The target is NADH:ubiquinone oxidoreductase from Bacillales, possibly a single domain of it: MYHNPYGYPTYMHHHQYVDHSYNRAPQFENKIGQYYILPKSVQLPTGYTIPANTRVFIHNVTLTTTGEELVTLVAPVLKGGNWVSETIKDIPASQL

The starting binder is a 91-residue minibinder: GEEEEDKGIIELRYRFNKDDDDDDDKVIVRNLTILANVKRSEIAKKLIKRILKDKKGKILEAELNKKKGSKKMKKLLKELKKIVKEEVGLQ

Predicted structure:
């Protein structure tokens, strides 16, 4: 019903309910072998949270059947008072 | 189950020249894992096309291999290999 006169715009592009995820070029495939600065924190399944602005290494990418990138990264993690490098597999690109 | 027989893991291995000005000997080898499903084959086809087109003119060779999957993957693999050849001009 676009004959909707009630003042909320239905034409704004952020209100378009079309998912174009399958049309995007893979973003992290081109970053394999590069460092990447996290724009937001990443919560791991272990409960550990990697803070925003942490520099991580993009180790590899797996493409899913829906075209999503699952990113394997290497990040500094604090364990027992020591910083260690951890390889974290299969982080959805949407969290990066 | 029937869904498991539809699933596979494909490896796209490709070599390309890094486009910097200082060295034509810098060849990058990349292995990319692609989760595939024979019933959702158009997504895999589009992804492979997009990846290879993004590197158009820099790809030296590309190879696509089945890493895991039933014989049902064979037809899809043939179709994907054809797309790889067409995109990189290896024919």
């Amino acid at each position: 019903m676009y004959h909707n006169p009630y003042g909320y715009p239905t034409y704004m592009h952020h209100h378009q309910y079309v998912d174009h995820s399958y049309n995007r070029a893979p973003q992290f495939e081109n970053k394999i072998g590069q460092y990447y600065i996290l724009p937001k924190s990443v919560q791991l399944p272990t409960g550990y949270t990697i803070p925003a602005n942490t520099r991580v290494f993009i180790h590899n990418v797996t493409l899913t059947t829906t075209g999503e990138e699952l990113v394997t990264l290497v990040a500094p993690v604090l364990k027992g008072g020591n910083w260690v490098s951890e390889t974290i597999k299969d982080i959805p690109a949407s969290q990066l | 189950g029937e869904e498991e027989e539809d699933k596979g893991i494909i490896e796209l291995r490709y070599r390309f020249n890094k486009d910097d000005d200082d060295d034509d000997d810098k060849v990058i080898v990349r292995n990319l894992t692609i989760l595939a499903n024979v019933k959702r084959s158009e997504i895999a086809k589009k992804l492979i096309k997009r990846i290879l087109k993004d590197k158009k003119g820099k790809i030296l060779e590309a190879e696509l291999n089945k890493k895991k999957g039933s014989k049902k993957m064979k037809k899809l693999l043939k179709e994907l290999k054809k797309i790889v050849k067409e995109e990189v001009g290896l024919q």

The site has two neighbouring parts. The binder's second strand pairs with the target's strand at L63, while its first helix lies across target residues N23 to P26, N30 and T65 to G67. Binder residues Y14, R30 and K55 make polar contacts with the target's E29. Nothing here has been tested at the bench: structures and binding outcomes alike are computed.

## Design 1: V29S

Is V29S bad news for predicted binding? Yes, it suffers badly, and the binder no longer settles into a reliable pose. V29, on the second strand, has no steady target contact, so the interface offers no explanation. Valine favors strands more than serine does and may support the fold.

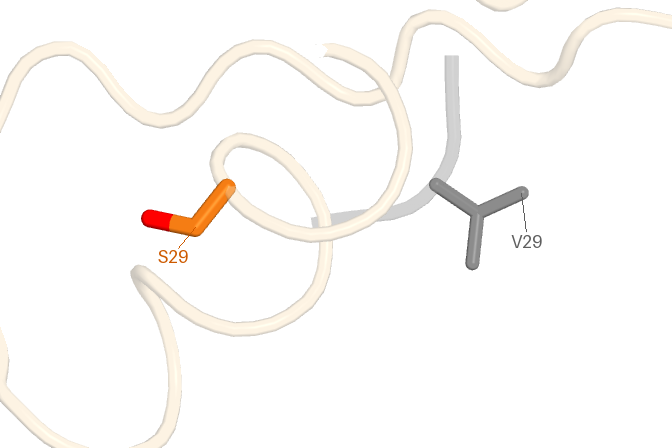
V29S on the earlier pose, old side chain gray and new orange, with no target residue (blue in these close-ups) near enough to draw. Throughout, dashed lines are the polar contacts of just the one model drawn; the text follows the consensus of the predictions, so the two can differ.

## Design 2: L32I

Does L32I improve predicted binding? Yes, and it is carried forward. On the second strand, the leucine packs against the target's E29, whereas the isoleucine lightly brushes target residues E29, I32, N60, V61 and L63. Its branching near the backbone suits a strand and may steady the pairing.

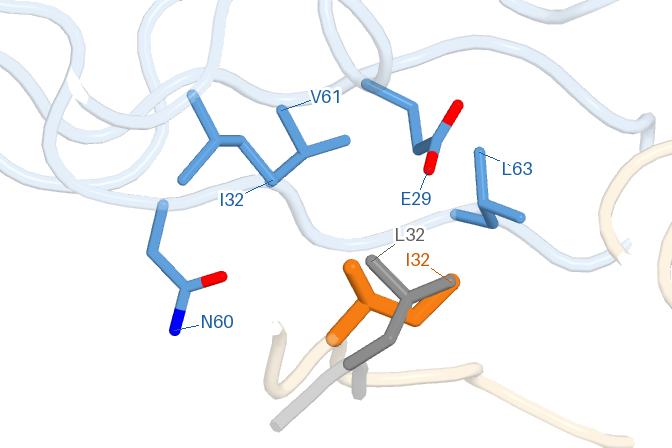
L32I with target residues E29, I32, N60, V61 and L63.

## Design 3: R30E

What happens to predicted affinity with R30E? It falls steeply, with no dependable pose. R30, on the same strand, forms a salt bridge with the target's E29, rests against target N30 and I32, and hydrogen-bonds to the latter's backbone. Glutamate would put a negative charge beside E29, probably turning attraction into repulsion.

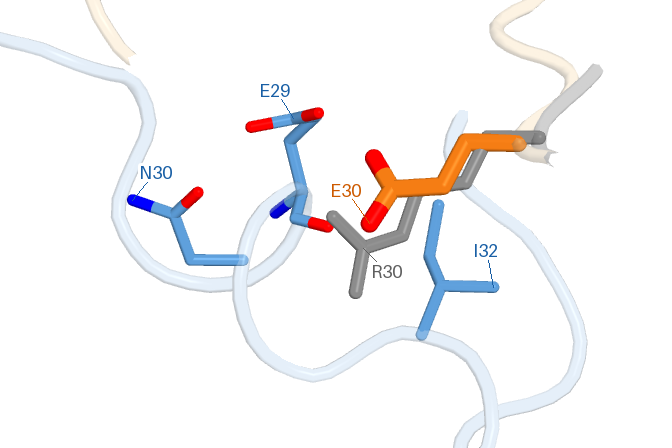
R30E on the earlier pose, with target E29, N30 and I32.

## Design 4: I32G

Is I32G expected to hurt binding? Yes, severely, and the binder's placement becomes uncertain. Its I32 only grazes the target, but glycine removes the side chain and loosens the backbone, which may unsettle the pairing strand.

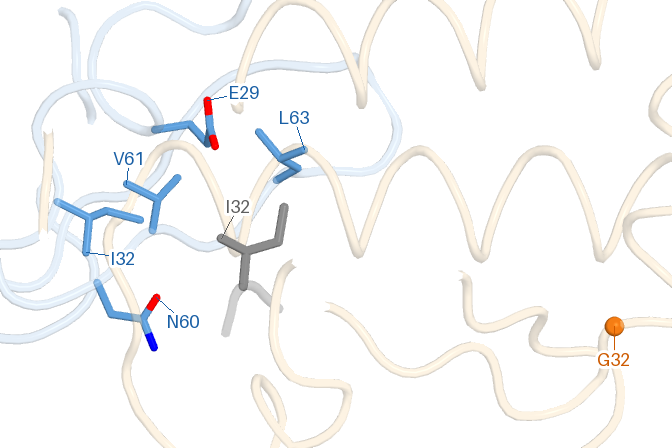
I32G on the earlier pose, with target E29, I32, N60, V61 and L63.

## Design 5: A36K

Does A36K strengthen modelled binding? No, it does far worse than the best design so far and yields no trustworthy pose. A36, farther along the second strand, just reaches the target's T65. A long, charged lysine may not fit there.

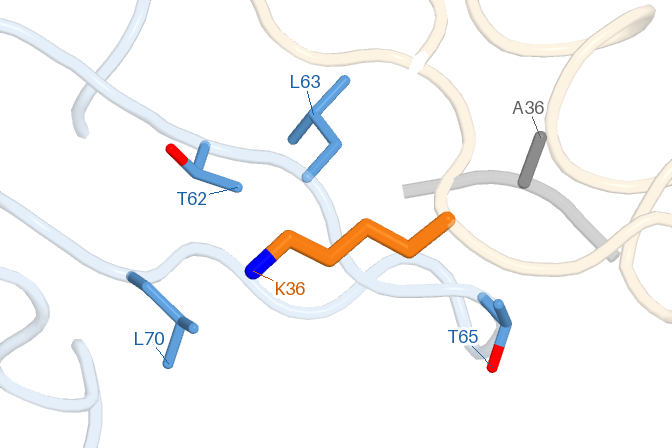
A36K on the earlier pose, with target T62, L63, T65 and L70.

## Design 6: R30Y

How does computed affinity respond to R30Y? It drops sharply, and no clear pose emerges. Tyrosine can pack and hydrogen-bond, but it cannot replace arginine's salt bridge to the target's E29. Merely avoiding a negative charge seems insufficient.

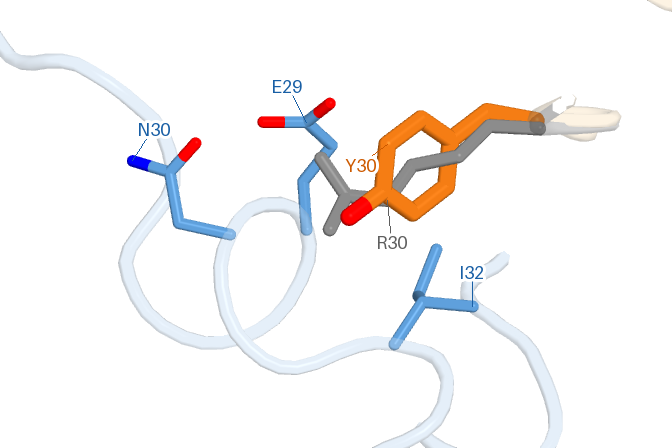
R30Y on the earlier pose, with target E29, N30 and I32.

## Design 7: I51N

Is I51N a setback for predicted binding? Yes, a large one, leaving the pose unresolved. I51, in the first helix, packs against the target's P26. Polar asparagine is probably a poor partner for that nonpolar ring, and it is also less comfortable in a helix.

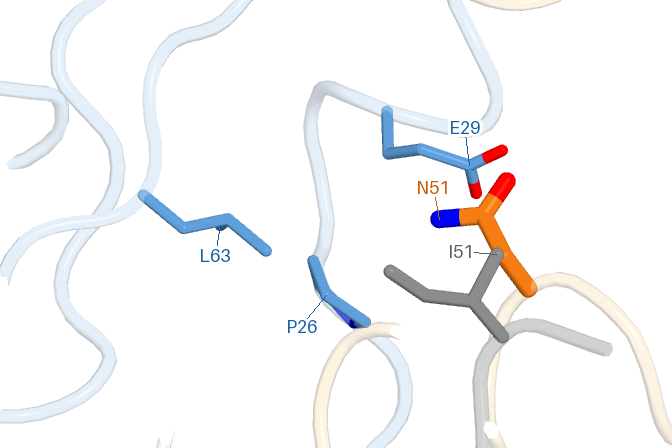
I51N on the earlier pose, with target P26, E29 and L63.

## Design 8: T33M

Does T33M help predicted binding? No, it weakens it. T33, on the second strand, packs against the target's T62 and makes backbone hydrogen bonds with V61 and L63. Methionine keeps the T62 and L63 contacts but loses the bond to V61, perhaps because it lacks threonine's strand-favoring branch.

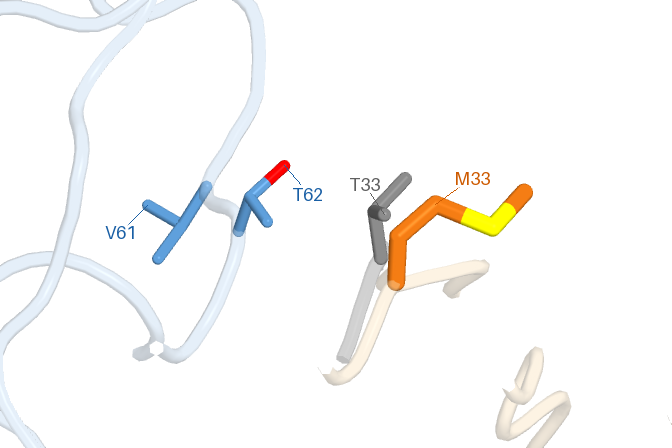
T33M with target V61 and T62.

## Design 9: I43Y

What does I43Y do to expected affinity? It lowers it greatly. Like the isoleucine, the tyrosine packs from the first helix against the target's T65 and T66. However, the pose shifts and the binder's T33 loses its backbone bond to target V61, suggesting that the ring is too bulky.

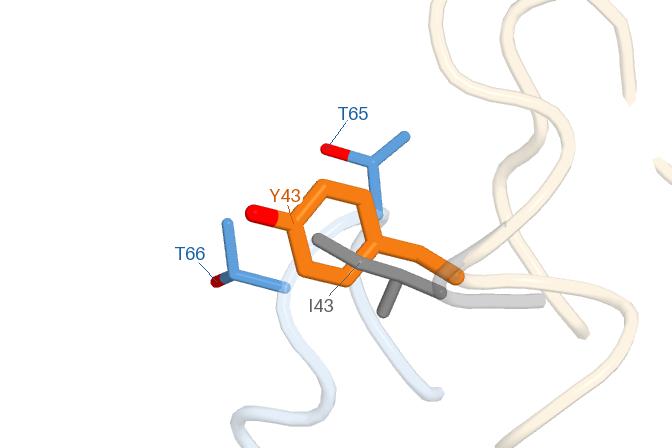
I43Y with target T65 and T66, the old binder laid onto the new pose.

## Design 10: T33H

Is T33H bad for modelled binding? Yes, binding declines. Histidine, like methionine, keeps the contacts with target T62 and L63 and gives up the backbone bond to V61. The binder's R30 also stops packing against target N30. Two quite different replacements thus point to threonine's compact, branched shape as useful.

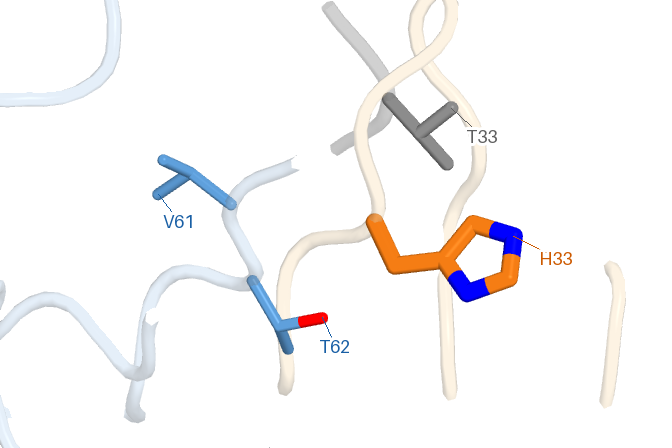
T33H with target V61 and T62.

## Design 11: R30F

Does R30F improve computed binding? No, it makes it much worse, with no convincing pose. Phenylalanine offers neither the salt bridge to target E29 nor the hydrogen bond to target I32. Together with glutamate and tyrosine, it suggests that this position depends on arginine's positive, hydrogen-bonding tip.

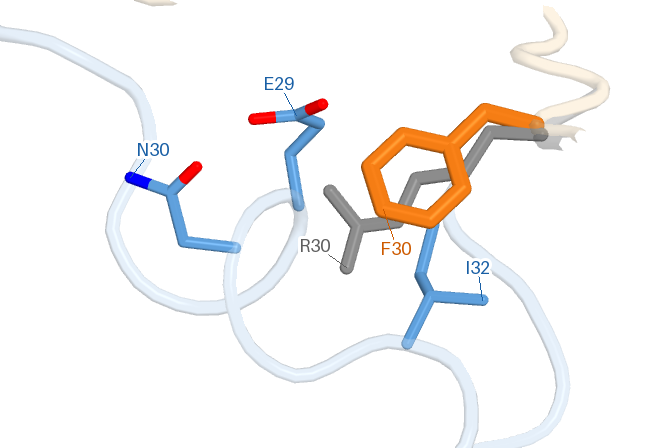
R30F on the earlier pose, with target E29, N30 and I32.

## Design 12: L35A

Where does L35A take predicted affinity? Far down, and the binder finds no definite position. L35, on the second strand, covers the target's T62 and T64 while its backbone bonds to L63. Alanine could still make that bond, so the lost side-chain packing is the likelier cause.

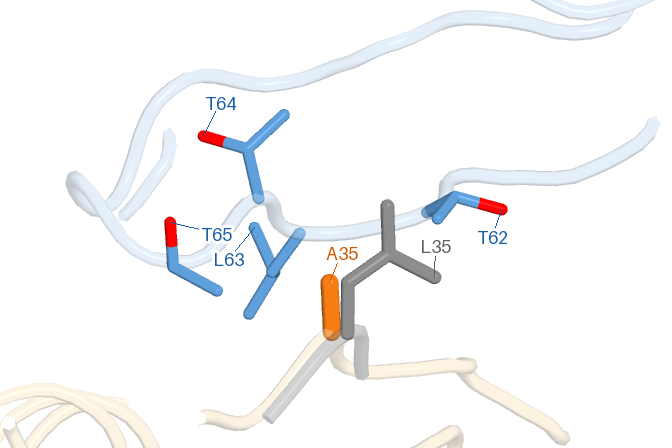
L35A on the earlier pose, with target T62, L63, T64 and T65.

## Design 13: K46L

Is K46L bad news for expected binding? No, it is roughly neutral, and the replacement is not kept. K46, in the first helix, lies against the target's Y22, which leucine only skims. The binder's R30 also loses its packing on target N30. Neither contact appears decisive.

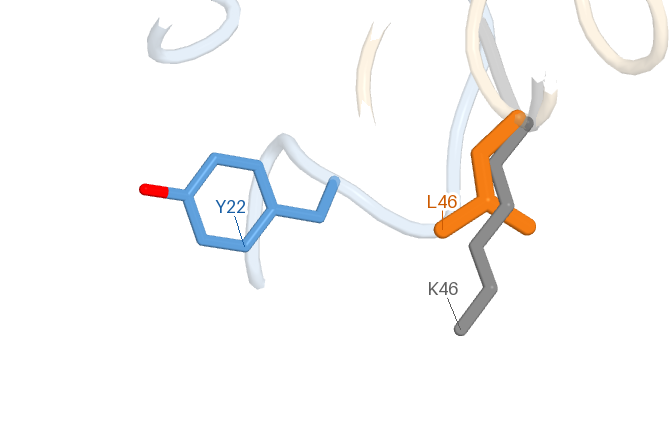
K46L with target Y22, the old binder laid onto the new pose.

## Design 14: N65I

Does N65I improve predicted binding? Yes, and it joins L32I in the best design so far. Neither residue at this position on the binder's third strand touches the target steadily, so contacts do not account for the gain. Isoleucine may stabilize the binder's sheet.

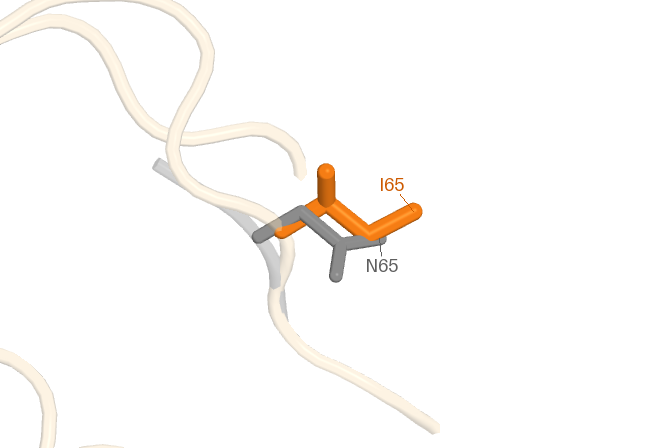
N65I, with no target residue close enough to draw.

## Design 15: K46N

What happens to modelled affinity with K46N? It rises, and the replacement is kept. With N65I in place, K46 has no steady target contact, and the asparagine has none either.

The changes lie along the binder's second strand. N31 gains a backbone hydrogen bond to target N60, L35 gains one to T65, and N37 packs against T65. Meanwhile the binder's I32 loses contact with target E29 and L63, and T33 loses its bond to V61, so that bond is evidently dispensable here. The longer pairing may explain the gain, though how asparagine brings it about is unclear.

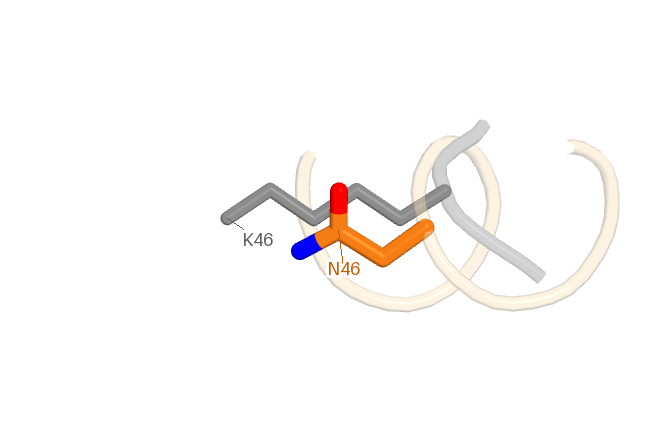
K46N, with no target residue near enough to show.

## Design 16: R50L

Does R50L harm predicted binding? Yes, heavily. R50, in the first helix, hydrogen-bonds to the backbone of the target's R24, whereas leucine packs against Y22, N23 and R24. The binder's I32 regains contact with target E29, but N31 loses its bond to N60 and D54 its packing on R24. This loop seems to prefer a hydrogen-bond donor to added nonpolar contact.

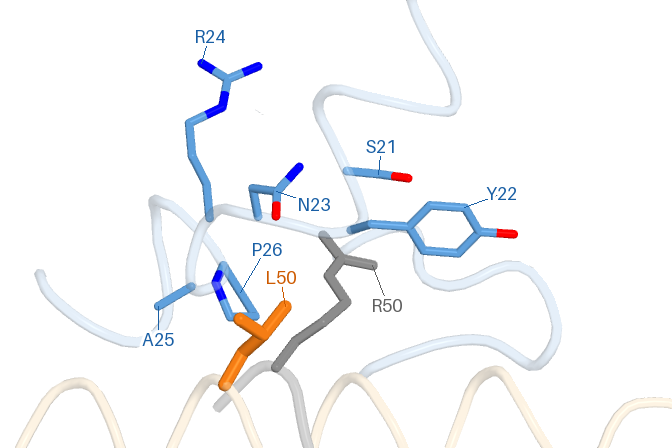
R50L with target residues S21 to P26.

## Design 17: D54S

Is computed binding any better with D54S? No, it is far worse. D54, in the first helix, sits near the like-charged target E29, but it also packs against R24 and A25 and hydrogen-bonds to N30. Serine makes no steady contact.

The binder's I32 and R50 gain some packing, but I51 leaves target P26, and R30 and N31 lose hydrogen bonds to the E29 backbone and N60, respectively. Aspartate's contacts apparently outweigh any repulsion.

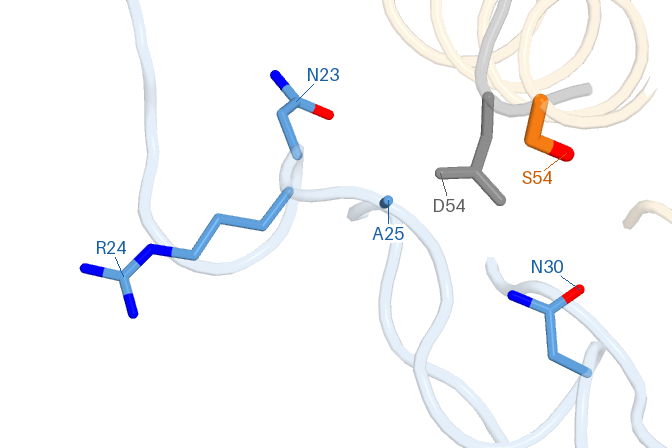
D54S with target N23, R24, A25 and N30.

## Design 18: R40P

What becomes of predicted affinity with R40P? It plunges, and no credible pose remains. R40, in the loop before the first helix, hydrogen-bonds to the target's T65. Proline cannot donate a hydrogen bond and may also distort the loop.

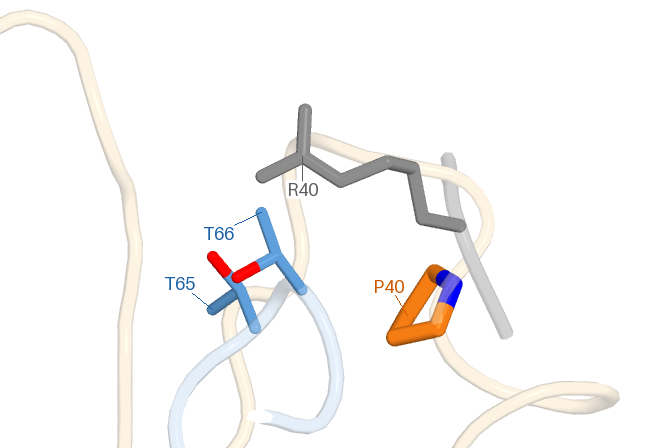
R40P on the earlier pose, with target T65 and T66.

## What the predictions favor

The best design overall carries L32I, N65I and K46N, and it is predicted to bind far better than the start, with a confidently modelled interface: GEEEEDKGIIELRYRFNKDDDDDDDKVIVRNITILANVKRSEIAKNLIKRILKDKKGKILEAELIKKKGSKKMKKLLKELKKIVKEEVGLQ

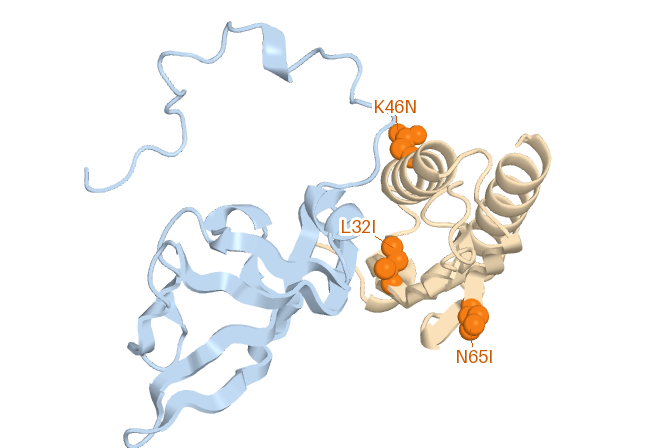
The final complex, target pale blue and binder pale orange, with the changed side chains as orange spheres.

The predictions favor a binder strand that pairs with the target from N60 to T65. Along it, they prefer branched residues at binder positions 29, 32 and 33, a small one at 36, and leucine at 35 to cover target T62 and T64. In the helix, compact nonpolar side chains suit positions 43 and 51, against target T65, T66 and P26.

The favored polar anchors are the binder's R30 for target E29, R40 for T65, R50 for the R24 backbone and D54 for N30. Isoleucine at binder position 65 and asparagine at 46 appear to help without steadily touching the target.

The predictions argue against acidic or aromatic residues at binder position 30, extra bulk at 36 or 43, glycine at 32, proline at 40, and giving up the hydrogen bonds at 50 or 54 for nonpolar packing or less charge repulsion.